Scientist: How does an antibody grip a surface that mixes hydrophobic side chains, acidic groups and exposed backbone? Covering the polar atoms costs them their water, so they need something in return. Our target is a DNA-binding response regulator from Bacillaceae.

Its sequence is: MGKRILVAEDEVRISHLLKMYLERETYTVELVADGELALKKALSESFDLIILDILMPGRDGFSVLEEVRKTKTTPVIMLSAKGESQDLKRGEELGANEYILKPFSPRDVVTKINALLS

The starting antibody Fv is: VH: EVQLVQSGAEVKKPGESLKISCKGSGYLFAVHSIHWVRQAPGQRLEWMGSINAYNSKPAYNQKFKDRFVFSLDTSVSTAYLQISSLKAEDTAVYYCARDGFFGRNYWGQGTTVTVSS VL: DIQMTQSPSSVSASVGDRVTITCSASQGIKDDLNWYQQKPGKAPKLLIYHASNLQSGVPSRFSGSGSGTDFTLTISSLQPEDFATYYCQYNFLNYRTFGGGTKLEIK

The predicted pose of the binder on its target:
Amino acid sequence: MGKRILVAEDEVRISHLLKMYLERETYTVELVADGELALKKALSESFDLIILDILMPGRDGFSVLEEVRKTKTTPVIMLSAKGESQDLKRGEELGANEYILKPFSPRDVVTKINALLS
Amino acid sequence: EVQLVQSGAEVKKPGESLKISCKGSGYLFAVHSIHWVRQAPGQRLEWMGSINAYNSKPAYNQKFKDRFVFSLDTSVSTAYLQISSLKAEDTAVYYCARDGFFGRNYWGQGTTVTVSS
Amino acid sequence: DIQMTQSPSSVSASVGDRVTITCSASQGIKDDLNWYQQKPGKAPKLLIYHASNLQSGVPSRFSGSGSGTDFTLTISSLQPEDFATYYCQYNFLNYRTFGGGTKLEIK
Repeated sequence: MGKRILVAEDEVRISHLLKMYLERETYTVELVADGELALKKALSESFDLIILDILMPGRDGFSVLEEVRKTKTTPVIMLSAKGESQDLKRGEELGANEYILKPFSPRDVVTKINALLS
Repeated sequence: EVQLVQSGAEVKKPGESLKISCKGSGYLFAVHSIHWVRQAPGQRLEWMGSINAYNSKPAYNQKFKDRFVFSLDTSVSTAYLQISSLKAEDTAVYYCARDGFFGRNYWGQGTTVTVSS
Repeated sequence: DIQMTQSPSSVSASVGDRVTITCSASQGIKDDLNWYQQKPGKAPKLLIYHASNLQSGVPSRFSGSGSGTDFTLTISSLQPEDFATYYCQYNFLNYRTFGGGTKLEIK
């Protein structure tokens, strides 16, 4: 019985790779490719951790995070191609727990998730 | 504007105990971990460990697994460091720091602890 | 366990000088290194994160370089307010390791 992870990422190669690595760690993984669907699921269902790409169709990851944080403290990891100070500050202020730069090693992501959930 | 405000200076005798508080404001306290860092007079910064604010699970530097206890009270946005059986070598400034991305930390002002006979 | 070695332990320099401080890791740490400035009686202040990224509000005369095992903090033109002790910090997950510090004295 593993913990449940929501992965909001519109690039199919990335989301499927993350799902494969996370399931090997006995996590249950749900994929969404759209920010509005990500928000709906994050609010209506119970997840132990959420991975949010910043750039997604519908609603960007910062907007999803902002809405989720109105009612939940579920750990959130942001994925982004940008690591500039202002982007990091925004993610921290909105309440993300980790910020991972693309490109990333799936093993490094798993290591960070295991640490957040241990 | 993230702020961490620590309790005031302490003067103690060997064998006594103390509890330092660290109150966070300007951020979601239950989301970000708190680190504890010690600095003895004239010495380097020493990482003591951290406590995960989401689940209250501490992780200690091996050097500080004995006599040092981290705890949280999220209802008042406060982290605590308790030191028991104080020794003269515990004389130091103790900092709390909120965790940030890439290991960046936002620091409290420090609490000076003096342990002397 | 990863050890962080800073050099020099102290340096004396004049206003306007270029100052270089180094930090070496006992094994590869990629870019997981931050630089802090600490003035007497004050908490450390972040200067550089992820080896080379300048923290918001930090003057551009500060720069960081390096990756893997060898890292450098450079102050391109020393100002009176820069006299302080400088620390490198390795960070990995929830663990942190500080270097021994470099005391910068202004002559």

Colleague: Every effect I describe rests on how a structure prediction rates the interface, so structures and outcomes alike are computed, not measured. Numbering is sequential along each chain and follows no antibody scheme. Binder residues are labelled heavy or light, and all others are the target's.

Scientist: Each variant builds on the best design so far. What happens with heavy Y54W in CDR-H2, where the tyrosine rests against target Thr73 and Pro75?

Colleague: Predicted binding is stronger, and the mutation is kept. Tryptophan leaves Thr73, stays on Pro75, and reaches Leu116 with both packing and a hydrogen bond to its backbone. The larger ring probably spans this hydrophobic patch better.

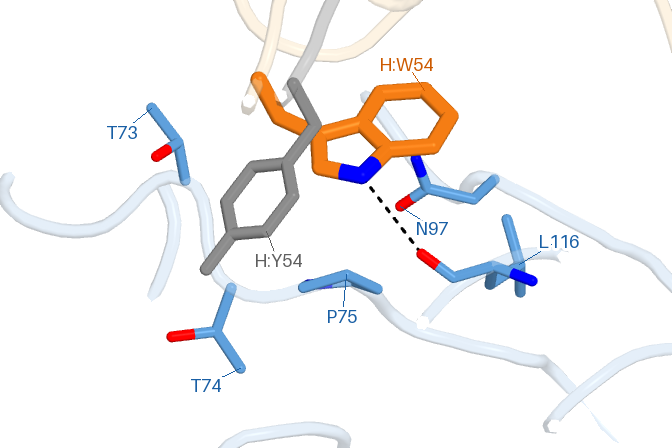
Heavy Y54W near target Thr73, Pro75 and Leu116, with the old side chain gray, the new one orange and target residues blue. These views use one predicted model apiece and draw its polar contacts as dashes; the text follows the consensus of the predictions, so the two can differ.

Scientist: What about light Y49I with L93Q? The framework tyrosine touches target Leu88, and the CDR-L3 leucine lies along Thr111, Lys112 and Ala115.

Colleague: The pair weakens predicted binding and is dropped. The isoleucine has no lasting contact, while the glutamine meets Ala115 and Ser118. The antibody shifts, losing heavy-chain hydrogen bonds and a salt bridge to Glu92, which may explain the decline.

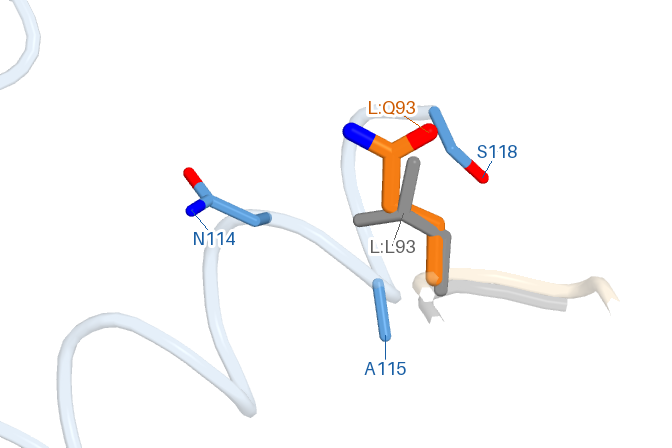
Light L93Q near target Ala115 and Ser118, with the old binder overlaid on the new pose.

Scientist: Suppose we combine heavy W54L, F101L and F102I. The tryptophan covers Pro75 and Leu116. In CDR-H3, heavy Phe101 nestles among Leu88, Gly91, Glu92 and Ala96 through Tyr99, while heavy Phe102 touches target Leu88 and Leu101.

Colleague: Predicted binding is far weaker, so none is kept. Heavy Leu54 touches Thr73 and Pro75 but misses Leu116. The CDR-H3 replacements retain most contacts, although heavy Arg104 loses its salt bridge to Glu92. Removing so much aromatic surface plausibly loosens the fit, but no single mutation can be blamed.

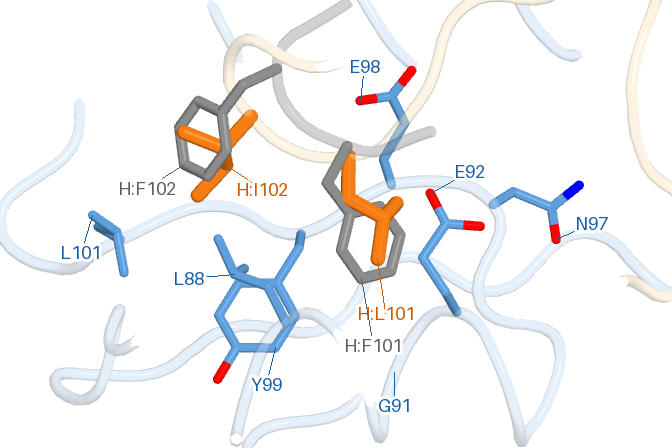
Heavy F101L and F102I beside target Leu88, Glu92, Tyr99 and Leu101.

Scientist: And heavy F101E alone, replacing the ring between Leu88, Glu92 and Tyr99?

Colleague: That gives much weaker predicted binding, and phenylalanine stays. Glutamate loses the ring's packing and lands near target Glu98. Repulsion between like charges probably compounds the loss of hydrophobic contact.

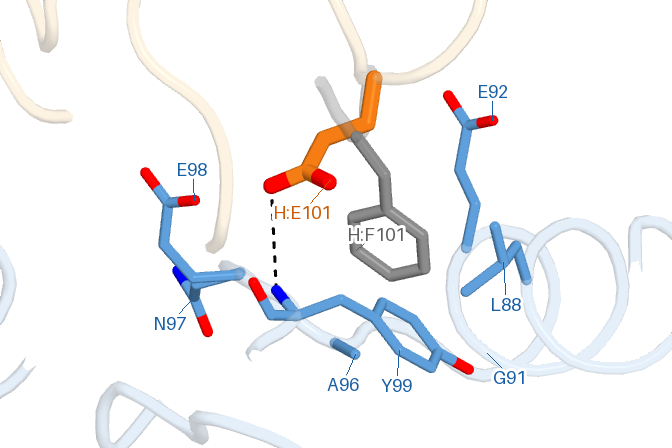
Heavy F101E among target Leu88, Glu92, Glu98 and Tyr99.

Scientist: Heavy His32 in CDR-H1 only grazes Glu92, Gly95 and Ala96. How does heavy H32Y fare with W54Y and F102A, which replace the rings on Leu116 and Leu88?

Colleague: Binding is predicted to be weaker, so the variant is set aside. Heavy Tyr32 hydrogen-bonds to the backbone of Glu92 and Ala96. However, heavy Tyr54 bonds to Leu116 without packing against it, and heavy Ala102 cannot reach target Leu101. The lost packing may outweigh the added bonds.

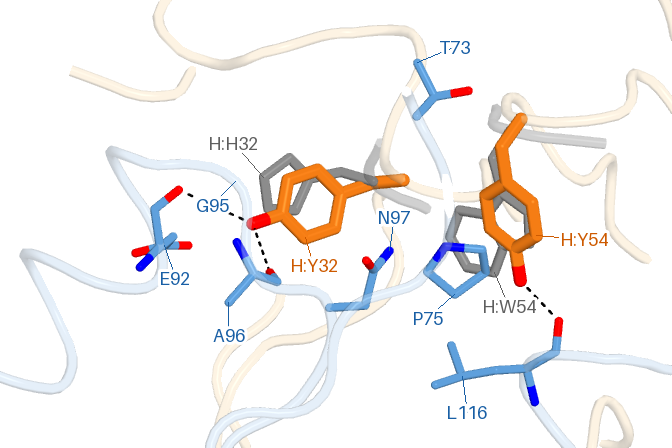
Heavy W54Y and H32Y with target Pro75, Glu92, Ala96 and Leu116.

Scientist: Light Leu93 sits on the helix bearing Thr111, Lys112 and Ala115. What does light L93Y do?

Colleague: Predicted binding hardly changes, and leucine remains. Tyrosine preserves those contacts and adds a hydrogen bond to the Asp108 backbone, which perhaps only repays the cost of displacing water.

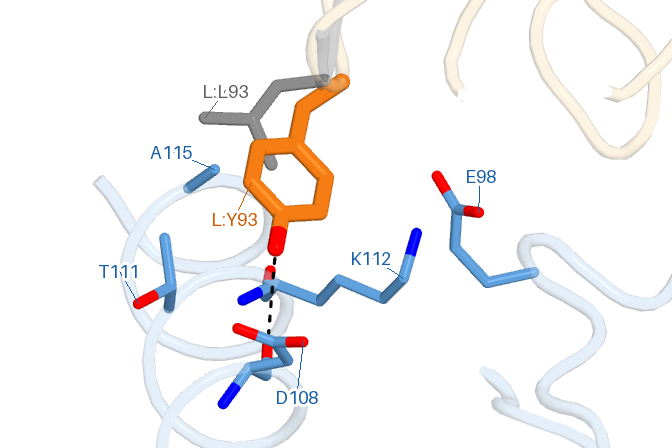
Light L93Y alongside target Asp108, Thr111, Lys112 and Ala115.

Scientist: Take heavy H32R, K57N and F101L together. The histidine skims Ala96, the CDR-H2 lysine bonds to the Ser118 backbone, and the phenylalanine fills the space between Leu88 and Tyr99.

Colleague: Stronger predicted binding makes this the best design so far. Heavy Arg32 hydrogen-bonds to the Ala96 backbone, heavy Asn57 maintains the Ser118 bond, and heavy Leu101 covers a smaller patch on Glu92, Glu98 and Tyr99. Arginine may suit this acidic neighbourhood, but the mutations arrive together and share the credit.

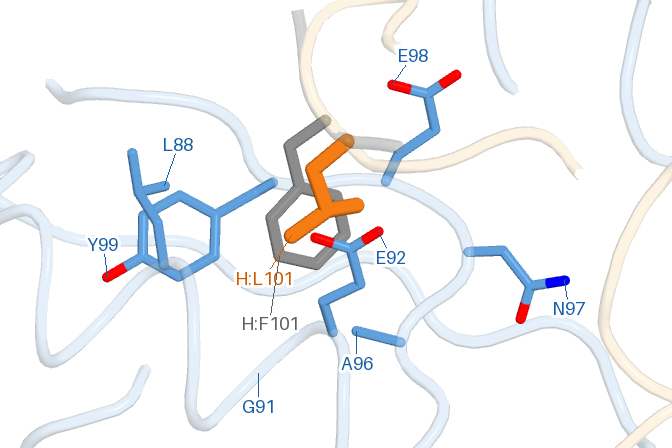
Heavy F101L among target Leu88, Glu92, Glu98 and Tyr99.

Scientist: What of light Q55E, at a CDR-L2 position with no stable target contact?

Colleague: Predicted binding is about the same, so it is not adopted. Glutamate finds no partner either, and is presumably too distant to matter.

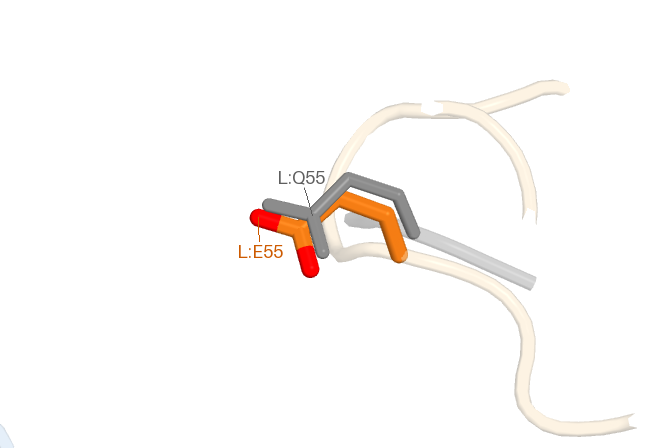
Light Q55E, with no target residue near enough to draw.

Scientist: Consider heavy L101N and F102M with light L93F. The old residues touch, respectively, target Glu92, Glu98 and Tyr99; target Leu88 and Leu101; and the helix around Lys112.

Colleague: This variant is discarded, with far weaker predicted binding. The methionine keeps its predecessor's partners, and light Phe93 trades Thr111 for Leu116. Heavy Asn101 hydrogen-bonds to Leu88 and Glu92, so the contacts alone don't explain the fall. Burying a polar amide in place of leucine is one possible cost.

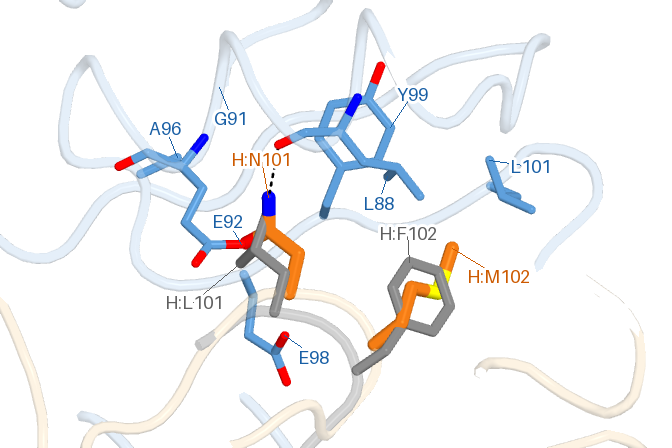
Heavy L101N and F102M near target Leu88, Glu92, Tyr99 and Leu101.

Scientist: How about heavy R32F, W54Y and N57K? The current residues bond to the backbone at Ala96, Leu116 and Ser118, in that order.

Colleague: Predicted binding becomes much weaker, and we keep none of them. The replacements touch Gly95, Pro75 and Ser118, but those hydrogen bonds all vanish, as does the packing on Leu116. This suggests that the backbone bonds matter collectively.

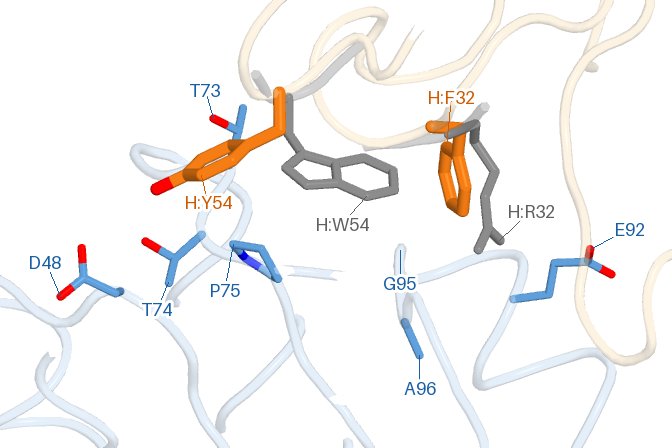
Heavy W54Y and R32F near target Pro75, Glu92, Gly95 and Ala96.

Scientist: And heavy R32F paired with L101F, changing the arginine at Ala96 and the leucine against Glu92, Glu98 and Tyr99?

Colleague: The prediction is weaker binding, so arginine and leucine stay. Heavy Phe101 recovers its broad contacts, while heavy Phe32 leans on Glu92 and Gly95 without bonding to Ala96. Extra packing apparently cannot replace a positively charged hydrogen-bond donor.

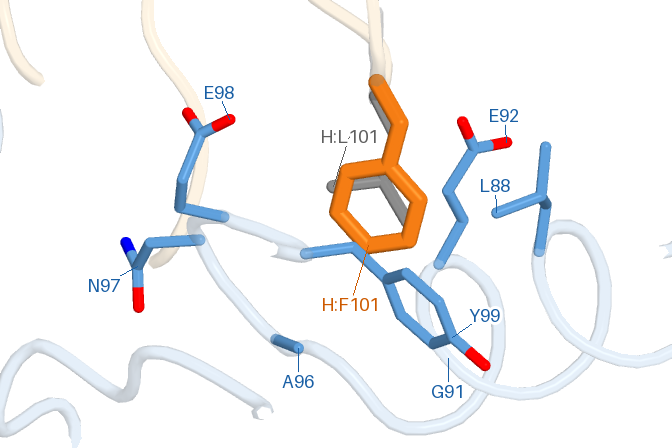
Heavy L101F surrounded by target Leu88, Glu92, Ala96 and Tyr99.

Scientist: Heavy Arg104 in CDR-H3 forms a salt bridge with Glu92. What if heavy R104F accompanies R32K, which again changes the partner of Ala96?

Colleague: Predicted binding holds level, and the pair is not carried forward. Heavy Phe104 makes no steady contact, but heavy Lys32 forms its own salt bridge to Glu92 and bonds to the backbone there and at Ala96. One positive charge may be standing in for another.

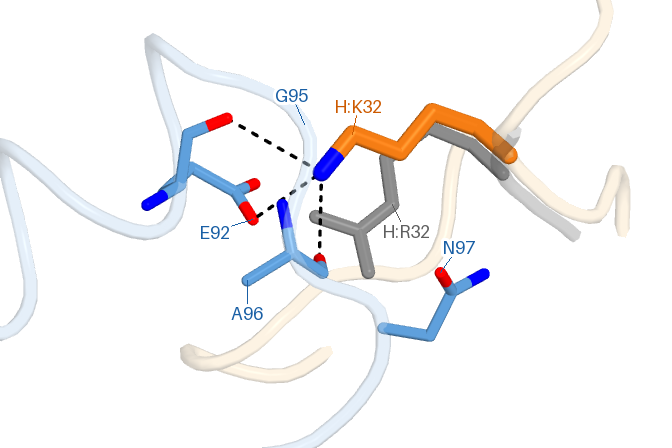
Heavy R32K beside target Glu92, Gly95 and Ala96.

Scientist: What comes of heavy A30G, N57K and F102M? The CDR-H1 alanine brushes Thr73, the asparagine bonds to Ser118, and the phenylalanine touches target Leu88 and Leu101.

Colleague: There is no real change in predicted binding, so the best design so far stands. Glycine still brushes Thr73, lysine retains the Ser118 bond, and methionine adds Tyr99 to the existing partners. Each seems an adequate substitute in this combination.

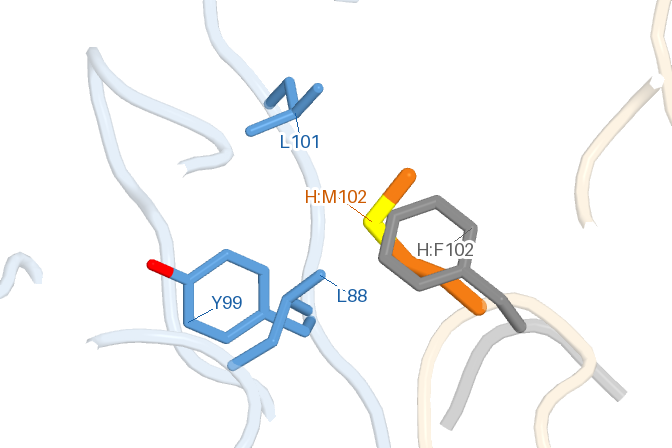
Heavy F102M against target Leu88, Tyr99 and Leu101.

Scientist: And heavy Y106K with light Y49V? The heavy tyrosine hydrogen-bonds to Glu92, and the light one rests on Leu88.

Colleague: Predicted binding is essentially unchanged, and both tyrosines stay. Neither replacement keeps a stable contact, which suggests that those interactions contribute little here.

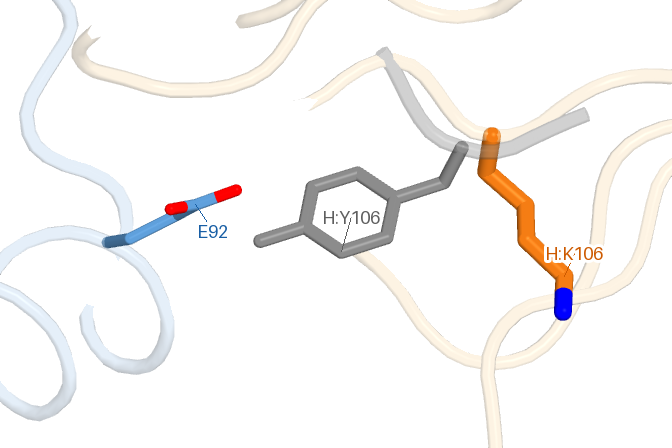
Heavy Y106K with target Glu92.

Scientist: Heavy Leu28 in CDR-H1 lies against Arg69. What does heavy L28M do?

Colleague: It leaves predicted binding much as it was and is not retained. Methionine touches Leu94 as well as Arg69, but its greater flexibility may offset that gain.

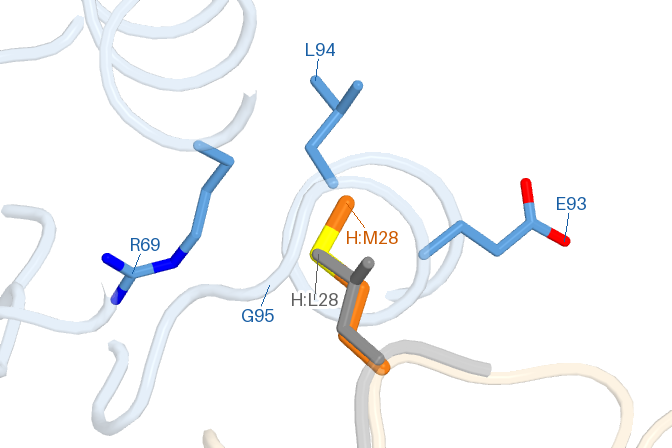
Heavy L28M near target Arg69 and Leu94.

Scientist: What about heavy A30G with N52K? The alanine only skims Thr73, and the CDR-H2 asparagine scarcely reaches Ala115.

Colleague: Predicted binding is stronger, and both are kept. Heavy Lys52 lies against Leu116 and hydrogen-bonds to the backbone of Ala115 and Ser118, as well as the serine's side chain. Heavy Asn55 also gains a bond to the Ser118 backbone, while the glycine still skims Thr73. Lysine's long, positive side chain probably suits the exposed oxygens at this helix end, though it is never tested alone.

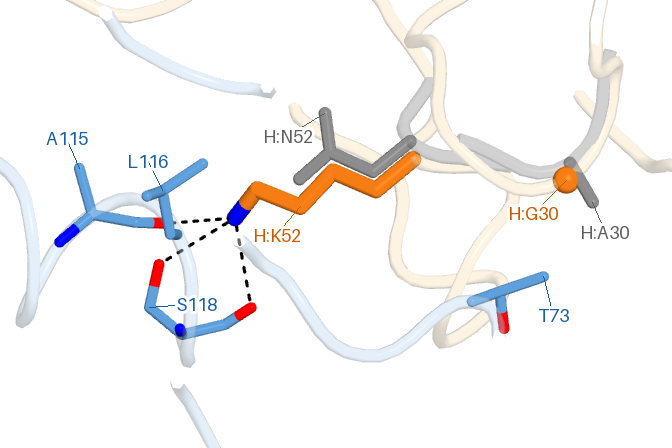
Heavy N52K and A30G with target Thr73, Ala115, Leu116 and Ser118.

Scientist: Which design is best overall?

Colleague: The one carrying heavy A30G, H32R, N52K, Y54W, K57N and F101L, with the light chain unchanged. Its predicted binding is far stronger than the starting design's, and its interface is modelled with confidence.

Its sequence is: VH: EVQLVQSGAEVKKPGESLKISCKGSGYLFGVRSIHWVRQAPGQRLEWMGSIKAWNSNPAYNQKFKDRFVFSLDTSVSTAYLQISSLKAEDTAVYYCARDGLFGRNYWGQGTTVTVSS VL: DIQMTQSPSSVSASVGDRVTITCSASQGIKDDLNWYQQKPGKAPKLLIYHASNLQSGVPSRFSGSGSGTDFTLTISSLQPEDFATYYCQYNFLNYRTFGGGTKLEIK

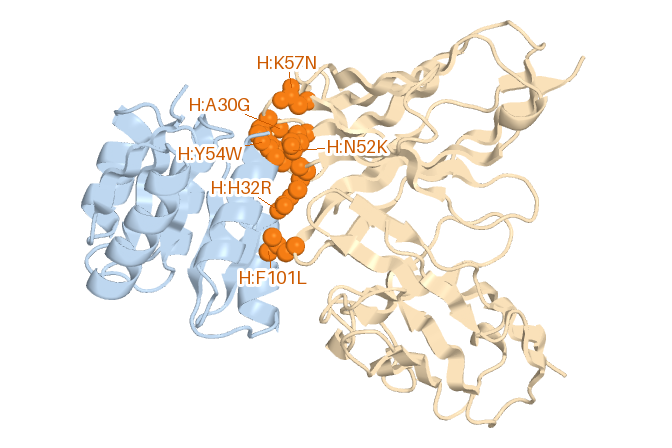
The whole final complex, with the target pale blue, the binder pale orange and side chains that differ from the start as orange spheres.

Scientist: So what does this target want from a binder?

Colleague: The predictions favor hydrogen-bond donors for its exposed backbone, alongside hydrophobic packing. Tryptophan at heavy 54, spanning Pro75 and Leu116, has the most direct support. Combined mutations point to lysine at heavy 52 for Ala115 and Ser118, and arginine or perhaps lysine at heavy 32 for Glu92 and Ala96.

For packing, they favor leucine or phenylalanine at heavy 101, phenylalanine or methionine at heavy 102, and leucine or tyrosine at light 93. Salt bridges from heavy Arg98 to Glu92 and light Lys30 to Asp108 appear in both the starting and final models, though no variant tests them.

The predictions argue most directly against an acid at heavy 101, beside target Glu98. With less certainty, since other mutations accompany them, they also disfavor asparagine there, phenylalanine at heavy 32, leucine at heavy 54, alanine at heavy 102 and glutamine at light 93.